# Fitting a minibinder to a Bacillus lipoprotein

The site on this Bacillus lipoprotein poses a mixed chemical problem. Its helices, strands and loops set oily side chains beside charged ones and exposed backbone. A binder has to cover the oily surfaces while compensating any polar group that it separates from water. Here the candidate is a helical minibinder of 74 residues.

Target sequence: MKRKLLTALTCGTLLLSMAACSSNEKPAAESKPKQEEKVQEKPKVQTIQKQQKDSYVVSEDDLSKAAQSIGEIQNEQTINDMMIHMSFQKLIFNGNNLHVLGTRDVGRFQMTKENIQYLKNNLNVINNDERQKYESILNKWYDGNFESAVEDYSEIHYLRSGKKLSVEGSKLAKKTDSDEKEFILHFFGQEGLDIHNKEWRHGEL

Starting binder sequence: NKELDRLRAQARALIKEVEVANEKEKDIVRRQFSSVYIDAIEVIFLGPSVTEEEAKYYEKRLQELYADFAEKLR

The two are predicted to dock like this:
Amino acid sequence: MKRKLLTALTCGTLLLSMAACSSNEKPAAESKPKQEEKVQEKPKVQTIQKQQKDSYVVSEDDLSKAAQSIGEIQNEQTINDMMIHMSFQKLIFNGNNLHVLGTRDVGRFQMTKENIQYLKNNLNVINNDERQKYESILNKWYDGNFESAVEDYSEIHYLRSGKKLSVEGSKLAKKTDSDEKEFILHFFGQEGLDIHNKEWRHGEL
Amino acid sequence: NKELDRLRAQARALIKEVEVANEKEKDIVRRQFSSVYIDAIEVIFLGPSVTEEEAKYYEKRLQELYADFAEKLR
Repeated sequence: MKRKLLTALTCGTLLLSMAACSSNEKPAAESKPKQEEKVQEKPKVQTIQKQQKDSYVVSEDDLSKAAQSIGEIQNEQTINDMMIHMSFQKLIFNGNNLHVLGTRDVGRFQMTKENIQYLKNNLNVINNDERQKYESILNKWYDGNFESAVEDYSEIHYLRSGKKLSVEGSKLAKKTDSDEKEFILHFFGQEGLDIHNKEWRHGEL
Repeated sequence: NKELDRLRAQARALIKEVEVANEKEKDIVRRQFSSVYIDAIEVIFLGPSVTEEEAKYYEKRLQELYADFAEKLR
């Protein structure tokens, strides 16, 4: 039987200076340290408390581990597949939390900042207008914004198959925190939960 | 279900490929198997023509194929 021979490709190693989206603005909205504050005029909700931003910065060691785990990004399908696998951590499929098909070795990848950043670093394999759609989703996820995770999945599905996934009446929904914690512990163990809580301090489980 | 039967056939072919793959080829075959897994998840859980009984049947069959693939991948 003739084997299909695929040449191994070299990992692209791109030195990325993280454009840490540094917010140098600590939200010190005015000082009202100790004052019963009858705020006058101009009370802006946006100056209220922006939750203190706690931005974990992805290290080069983290990116190296992501590259080793994910492997070389060969084409758009690799990016699409990885985004779907990571999104399993955020979504319930028809009431199923643990989608018992697979392990980390075959089909489970944790939604980590380094996995997201590794995909972002390799978007150049997508040579068409759709690259921006992937980048937009990955940027939201990197910032910890999963509010649209169902719609994000629907878009990734459309990019993959050309068929629109209807989210209305869909059996697809976001996980609760309890479901996500169970998922992480089941597939990635305590180590996975520790990574999650280190990277997503506003979404700690 | 014709699509799920096609996906199962693809999975079996990938199990045979991984059995004879060298270490670099194993990574490629693993990714192809993961892609079949994504397609199966969508058909089983989101597809309009899969009953609950069919979903349980196909999920179990895919679990068996996954276990076989994982064993050969080692």

All structures and outcomes are computed rather than measured, so read every effect on binding as a prediction. Each step changes the best binder so far, called the incumbent, and is judged against it.

## Helix 2 and the target's loops

Problem 1. Binder Glu25, in helix 2, has no steady contact with the target. Is binding preserved in the Glu25 to Met variant?

Solution. No, predicted binding is greatly reduced, and the variant cannot be placed reliably on the target. The contacts do not explain this loss. The starting design remains the incumbent.

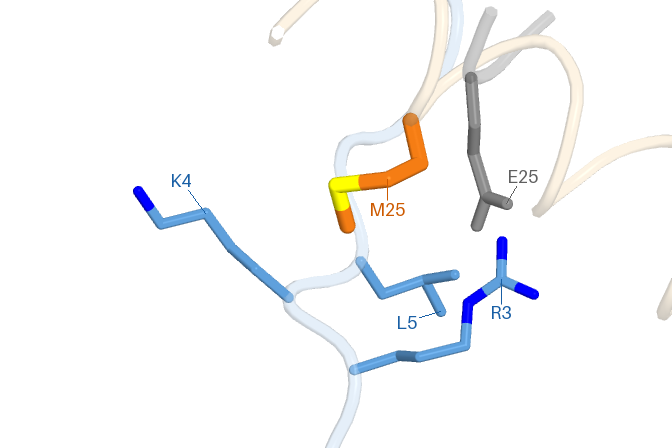
Glu25 to Met is overlaid on the incumbent's pose, with the old side chain gray, the new one orange, and target Arg3, Lys4 and Leu5 blue. Each close-up shows one of several predicted models, with close polar atoms joined by dashes; the text follows the consensus of the predictions, so the two can differ.

Problem 2. Binder Tyr37 rests against target His85, Phe88 and Leu101, and hydrogen-bonds to Arg108 and the Leu101 backbone. Should you prioritize Tyr37 to Glu when choosing binders to make?

Solution. No, deprioritize it; predicted binding falls steeply. No convincing bound arrangement emerges, probably because a carboxylate cannot replace the ring's broad surface and is costly to bury.

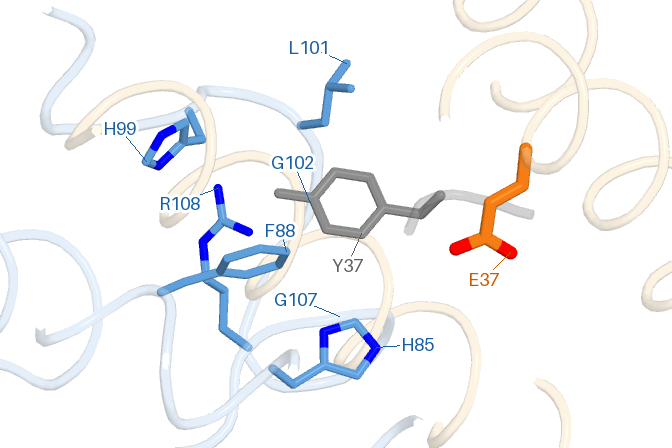
Tyr37 to Glu is overlaid on the incumbent's pose near target His85, Phe88, Leu101 and Arg108.

Problem 3. Binder Ile28 grazes target Gln74, while binder Arg31 hydrogen-bonds to the backbone of target Ile70 and Glu72. How do Ile28 to Tyr and Arg31 to Leu together change binding?

Solution. They leave modelled binding about as is, and neither is kept. Tyr28 still grazes target Gln74, and Leu31 brushes target Ile70, Glu72, Thr78, Asp81 and Met82. The arginine's bonds seem dispensable, although one change could be masking the other.

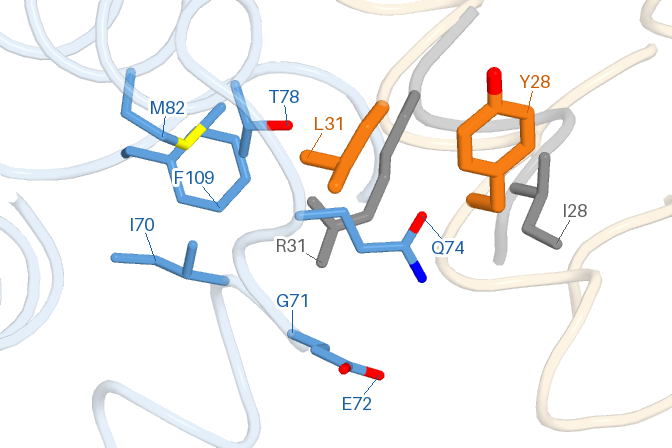
Ile28 to Tyr and Arg31 to Leu appear with target Ile70, Glu72, Gln74, Thr78 and Met82.

Problem 4. Binder Arg31 therefore still holds the target backbone at Ile70 and Glu72. Does Arg31 to Gln weaken or strengthen the association?

Solution. It strengthens the predicted association, and this variant becomes the incumbent. Gln31 keeps a bond to the target's Glu72 backbone and adds one to Thr78, while binder Ile41 gains contact with target Val100. The shorter, neutral amide may suit this polar niche because it can both donate and accept hydrogen bonds.

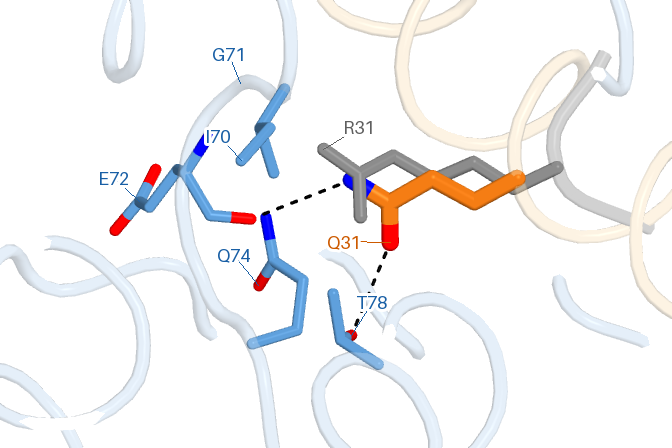
Arg31 to Gln appears with target Ile70, Glu72 and Thr78.

## The flanks and centre of the interface

Problem 5. Binder Gln63, in helix 3, just reaches target Leu101. How is binding affected by Gln63 to Lys?

Solution. It hardly is, by prediction, so the incumbent stays. Lysine makes the same faint contact, and its charge probably remains in water.

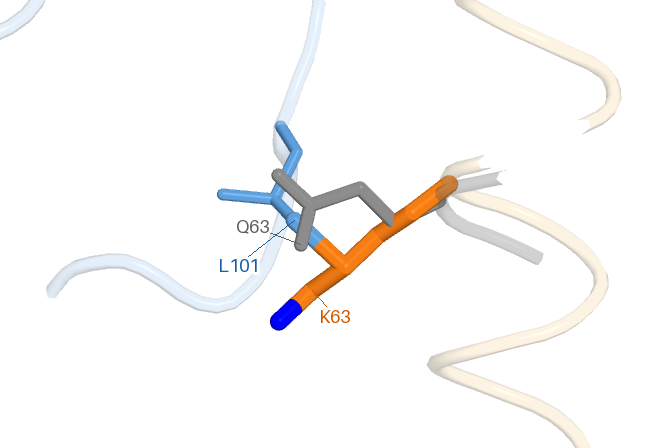
Gln63 to Lys appears beside target Leu101.

Problem 6. Binder Arg30, in helix 2, hydrogen-bonds to the backbone of target Ile70. Is binding preserved in the Arg30 to Leu variant?

Solution. No, computed binding is reduced, and Arg30 stays. Leucine only skims target Val106. Its side chain cannot donate a hydrogen bond, so the likely cost is the lost link to Ile70.

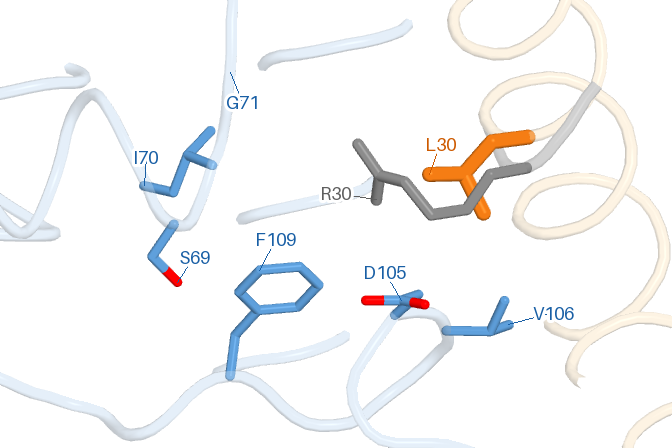
Arg30 to Leu appears with target Ser69, Ile70, Asp105 and Val106.

Problem 7. Binder Ile38, in helix 2, nestles among target Asp81, Ile84, His85 and Arg160. Does Ile38 to Asn deserve priority?

Solution. No, set it aside; expected binding falls sharply. Asn38 touches target Ile84 and Phe88 and hydrogen-bonds to His85, but binder Ser35 loses its backbone bond to target Arg160. The new bond apparently cannot repay the loss of a well-fitted hydrophobic side chain.

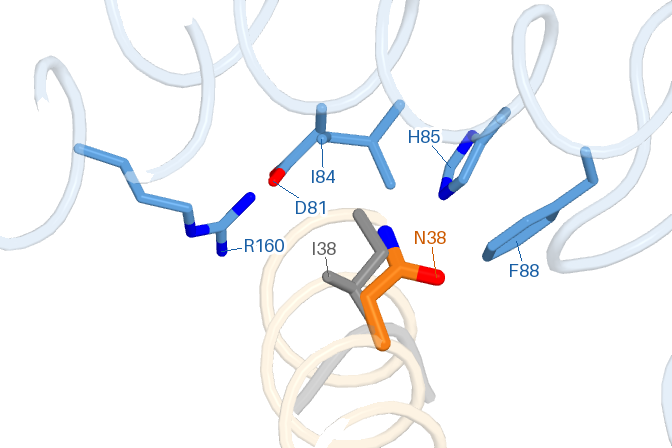
Ile38 to Asn appears among target Asp81, Ile84, His85, Phe88 and Arg160.

Problem 8. Binder Tyr37 now lies against target Val100 and Arg108, hydrogen-bonding to Arg108 and the Val100 backbone. Binder Ile41 contacts target Phe88, Phe93 and Val100. Briefly, what do Tyr37 to Ile and Ile41 to Asp together do to binding?

Solution. They severely erode predicted binding, and both are dropped. The binder finds no dependable position. Removing the aromatic ring and pushing a charge into an oily patch could each hurt, but this step cannot separate them.

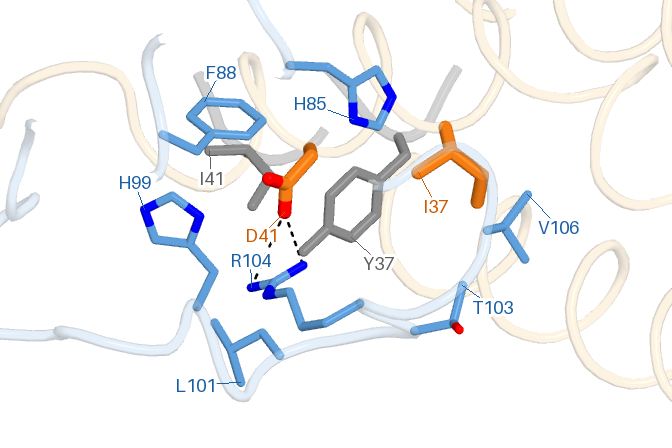
Tyr37 to Ile and Ile41 to Asp appear with target His85, Phe88, His99 and Leu101.

Problem 9. Binder Ser35, in helix 2, hydrogen-bonds to target Gln77, Asp81 and Arg160, and its backbone also bonds to Arg160. Does Ser35 to Tyr weaken or strengthen the association?

Solution. It greatly weakens the modelled association, so serine stays. Tyr35 leans on target Gln77 and Asp81 without those bonds, and binder Arg30 loses its hold on target Ile70. The ring probably carries its hydroxyl too far out for this compact polar network.

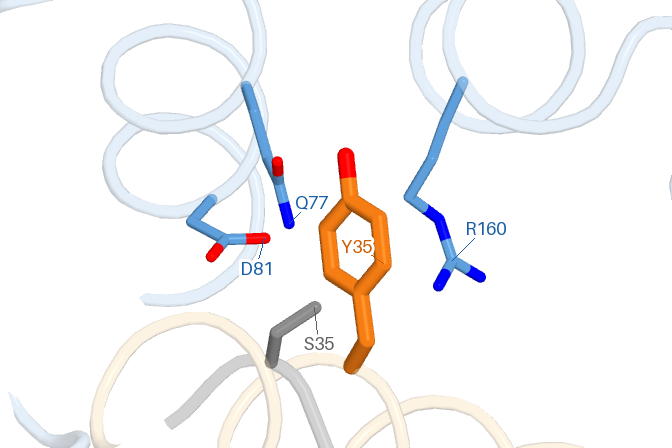
Ser35 to Tyr appears with target Gln77, Asp81 and Arg160.

Problem 10. With Gln31 in the binder, Tyr37 meets target Val100 and Arg108. How is binding affected by Tyr37 to Glu in this setting?

Solution. Very negatively, the prediction says, and the incumbent stands. As in step 2, no trustworthy complex emerges. Any attraction to target Arg108 seems insufficient to replace tyrosine's packing and hydrogen bonds.

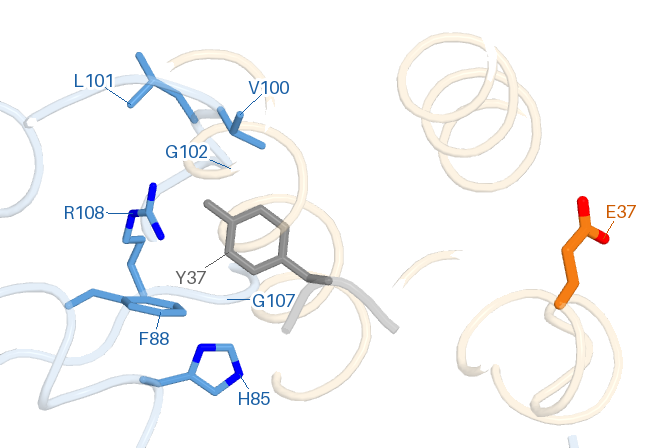
Tyr37 to Glu is overlaid on the incumbent's pose near target His85, Val100, Leu101 and Arg108.

## In and around the hydrophobic patches

Problem 11. Binder Gln63 still sits at the fringe of target Leu101. Is binding preserved in the Gln63 to Leu variant?

Solution. Yes, predicted binding is essentially preserved, and the change is not adopted. Leu63 only brushes target Leu101 and Gly102. Together with the lysine result, this suggests a position too peripheral for its chemistry to matter much.

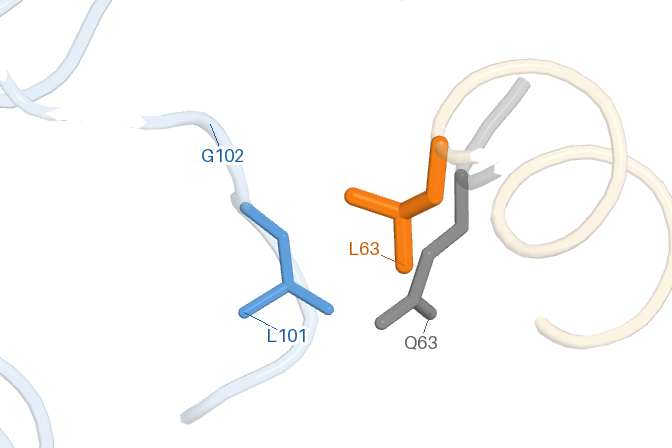
Gln63 to Leu appears beside target Leu101 and Gly102.

Problem 12. Binder Ser34, in helix 2, makes light contact with target His85 and Val106. Should you prioritize Ser34 to Leu?

Solution. Yes, prioritize it; predicted binding rises, and Leu34 joins Gln31 in the incumbent. Leucine settles against target His85, Val106 and Phe109, and its backbone hydrogen-bonds to His85. Binder Tyr66 also gains contact with target Gly107. The larger side chain probably fills a mostly hydrophobic space that serine leaves open.

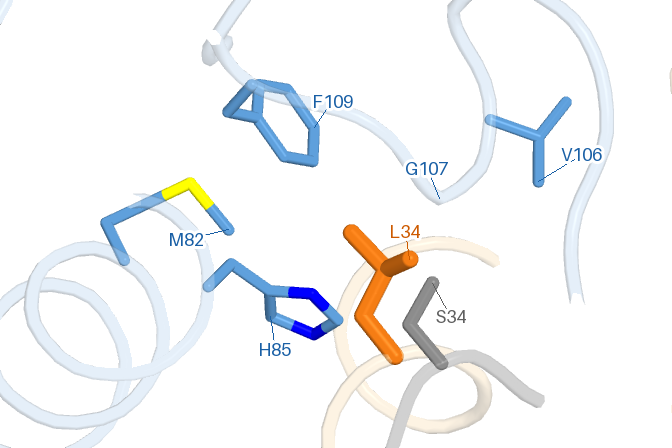
Ser34 to Leu appears with target Met82, His85, Val106 and Phe109.

Problem 13. Binder Phe45, late in helix 2, lies against target Phe93, Asn94, Asn96 and His99, with a bond from its backbone to Asn94. In short, how does Phe45 to Tyr change binding?

Solution. It leaves computed binding much as it is, so Phe45 stays. The binder shifts, but tyrosine keeps the backbone bond and the packing against target Phe93, Asn96 and His99. The shared ring seems to do the work, with little added by the hydroxyl.

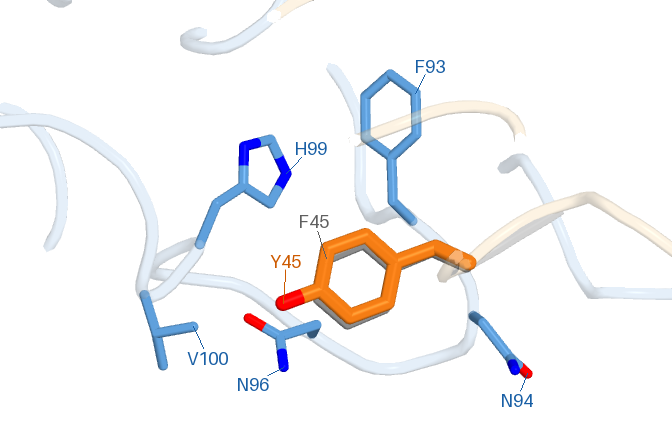
Phe45 to Tyr appears with target Phe93, Asn94, Asn96 and His99.

Problem 14. Binder Glu23, early in helix 2, has no lasting target contact. Does Glu23 to Lys weaken or strengthen the association?

Solution. It is predicted to do neither, and the incumbent remains. Lysine also finds no steady partner, so the reversed charge probably faces water.

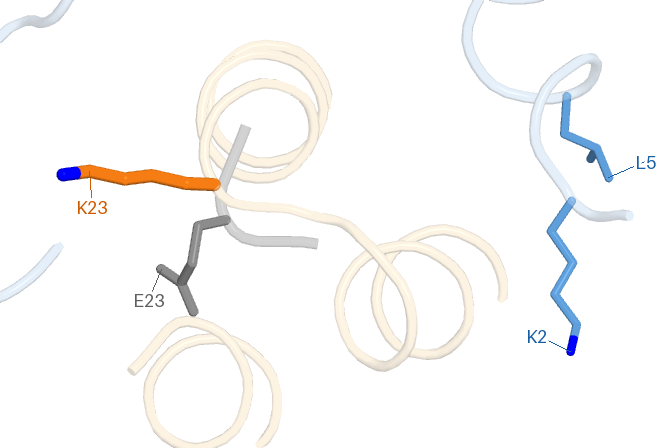
Glu23 to Lys appears with target Lys2 and Leu5.

Problem 15. Binder Ile38 remains tucked among target Asp81, Ile84, His85 and Arg160. How is binding affected by Ile38 to Trp?

Solution. Negatively, with a large predicted loss, so isoleucine stays. The variant has no reliable placement, plausibly because the indole is too bulky. Since polar asparagine also fares badly, this pocket appears to select for both size and hydrophobicity.

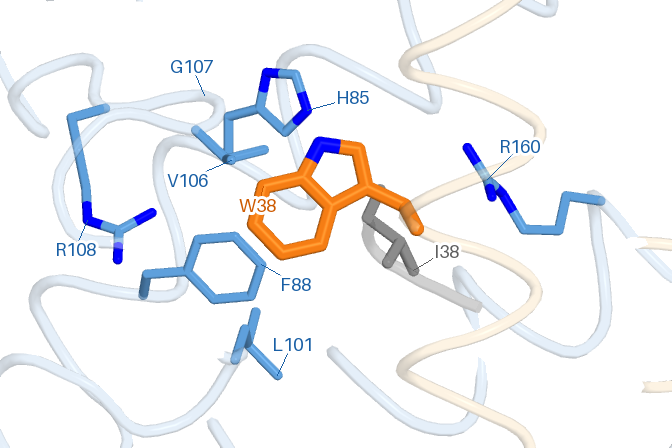
Ile38 to Trp appears with target His85, Phe88, Leu101 and Arg160.

## Loop contacts from helices 2 and 3

Problem 16. Binder Asp27, in helix 2, lightly touches target Ile70, Gly71, Glu72 and Gln74. Is binding preserved in the Asp27 to Asn variant?

Solution. Yes, modelled binding is essentially preserved, and Asp27 stays. Asn27 hydrogen-bonds to the target's Glu72 backbone, and binder Gln31 gains packing against target Thr78. At this edge, a new bond may merely replace one with water.

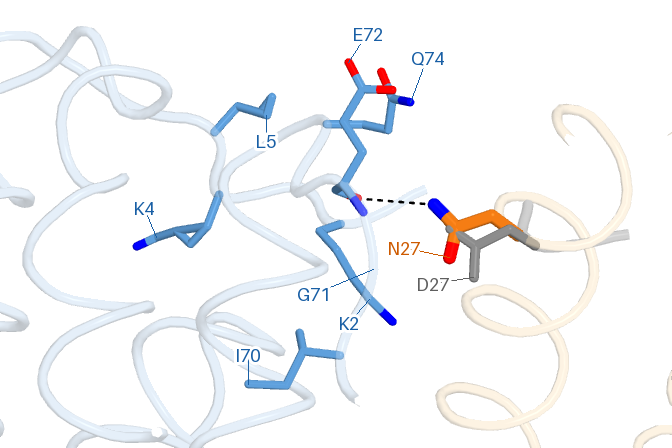
Asp27 to Asn appears with target Ile70, Gly71, Glu72 and Gln74.

Problem 17. In helix 3, binder Glu59 skims the target from Leu98 through Leu101. Binder Tyr66 covers target Leu101, Gly102, Val106 and Gly107, hydrogen-bonding to the backbone of Val106 and Gly107. Should you prioritize Glu59 to Lys combined with Tyr66 to Ile?

Solution. Yes; predicted binding rises, and both changes enter the incumbent. Lys59 lies against target Leu101, while Ile66 contacts target Leu101, Gly102 and Val106 without tyrosine's hydrogen bonds. The binder shifts, bringing its Tyr37 against target Gly107 and its Leu46 against target Val167. Better overall seating may explain the gain, but neither change can be credited alone.

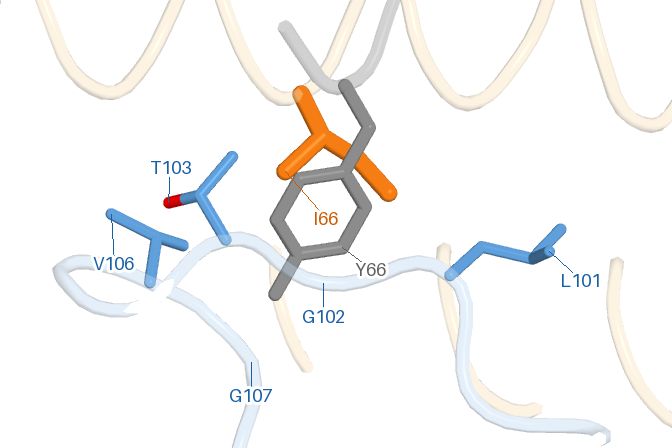
Tyr66 to Ile appears with target Leu101, Gly102, Val106 and Gly107.

## The whole interface

The best design carries Arg31 to Gln, Ser34 to Leu, Glu59 to Lys and Tyr66 to Ile. It is predicted to bind far better than the start, with a confidently modelled interface.

Final binder sequence: NKELDRLRAQARALIKEVEVANEKEKDIVRQQFLSVYIDAIEVIFLGPSVTEEEAKYYKKRLQELIADFAEKLR

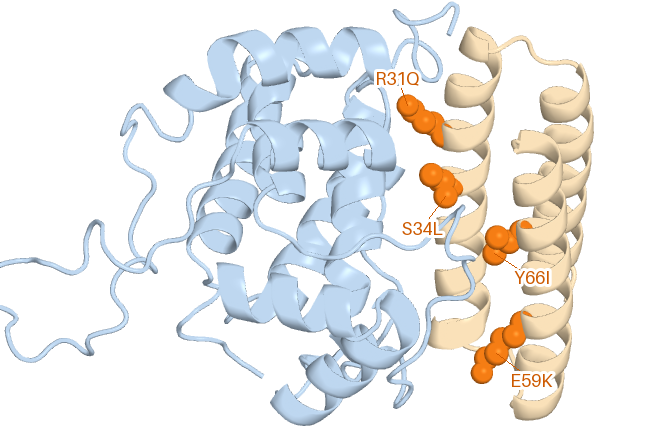
The final complex shows the target in pale blue, the binder in pale orange, and side chains that differ from the start as orange spheres.

The predictions favor a fitted hydrophobic face on binder helix 2: leucine at 34 against target His85 and Phe109, tyrosine at 37 for packing and backbone bonds along the target's Leu101 loop, and isoleucine at 38 beside target Ile84. Binder Ile41, Leu46 and an aromatic ring at 45 extend this face over target Phe93. On helix 3, they favor Lys59 and Ile66 as a pair against the same loop.

Polar contacts border this face. The favored binder residues are Arg30 and Gln31 for the target backbone at Ile70 and Glu72, and small Ser35 for target Gln77, Asp81 and Arg160. Binder Asp39 forms a salt bridge with target Arg160, and binder Glu42 bonds to target Tyr153 and His157, though no step tests either.

Binder positions 23, 27 and 63 tolerate the changes tried. The predictions argue against acidic residues in the hydrophobic face, a polar or oversized residue at 38, a bulky ring at 35, leucine at 30 and, for reasons the contacts leave open, methionine at 25.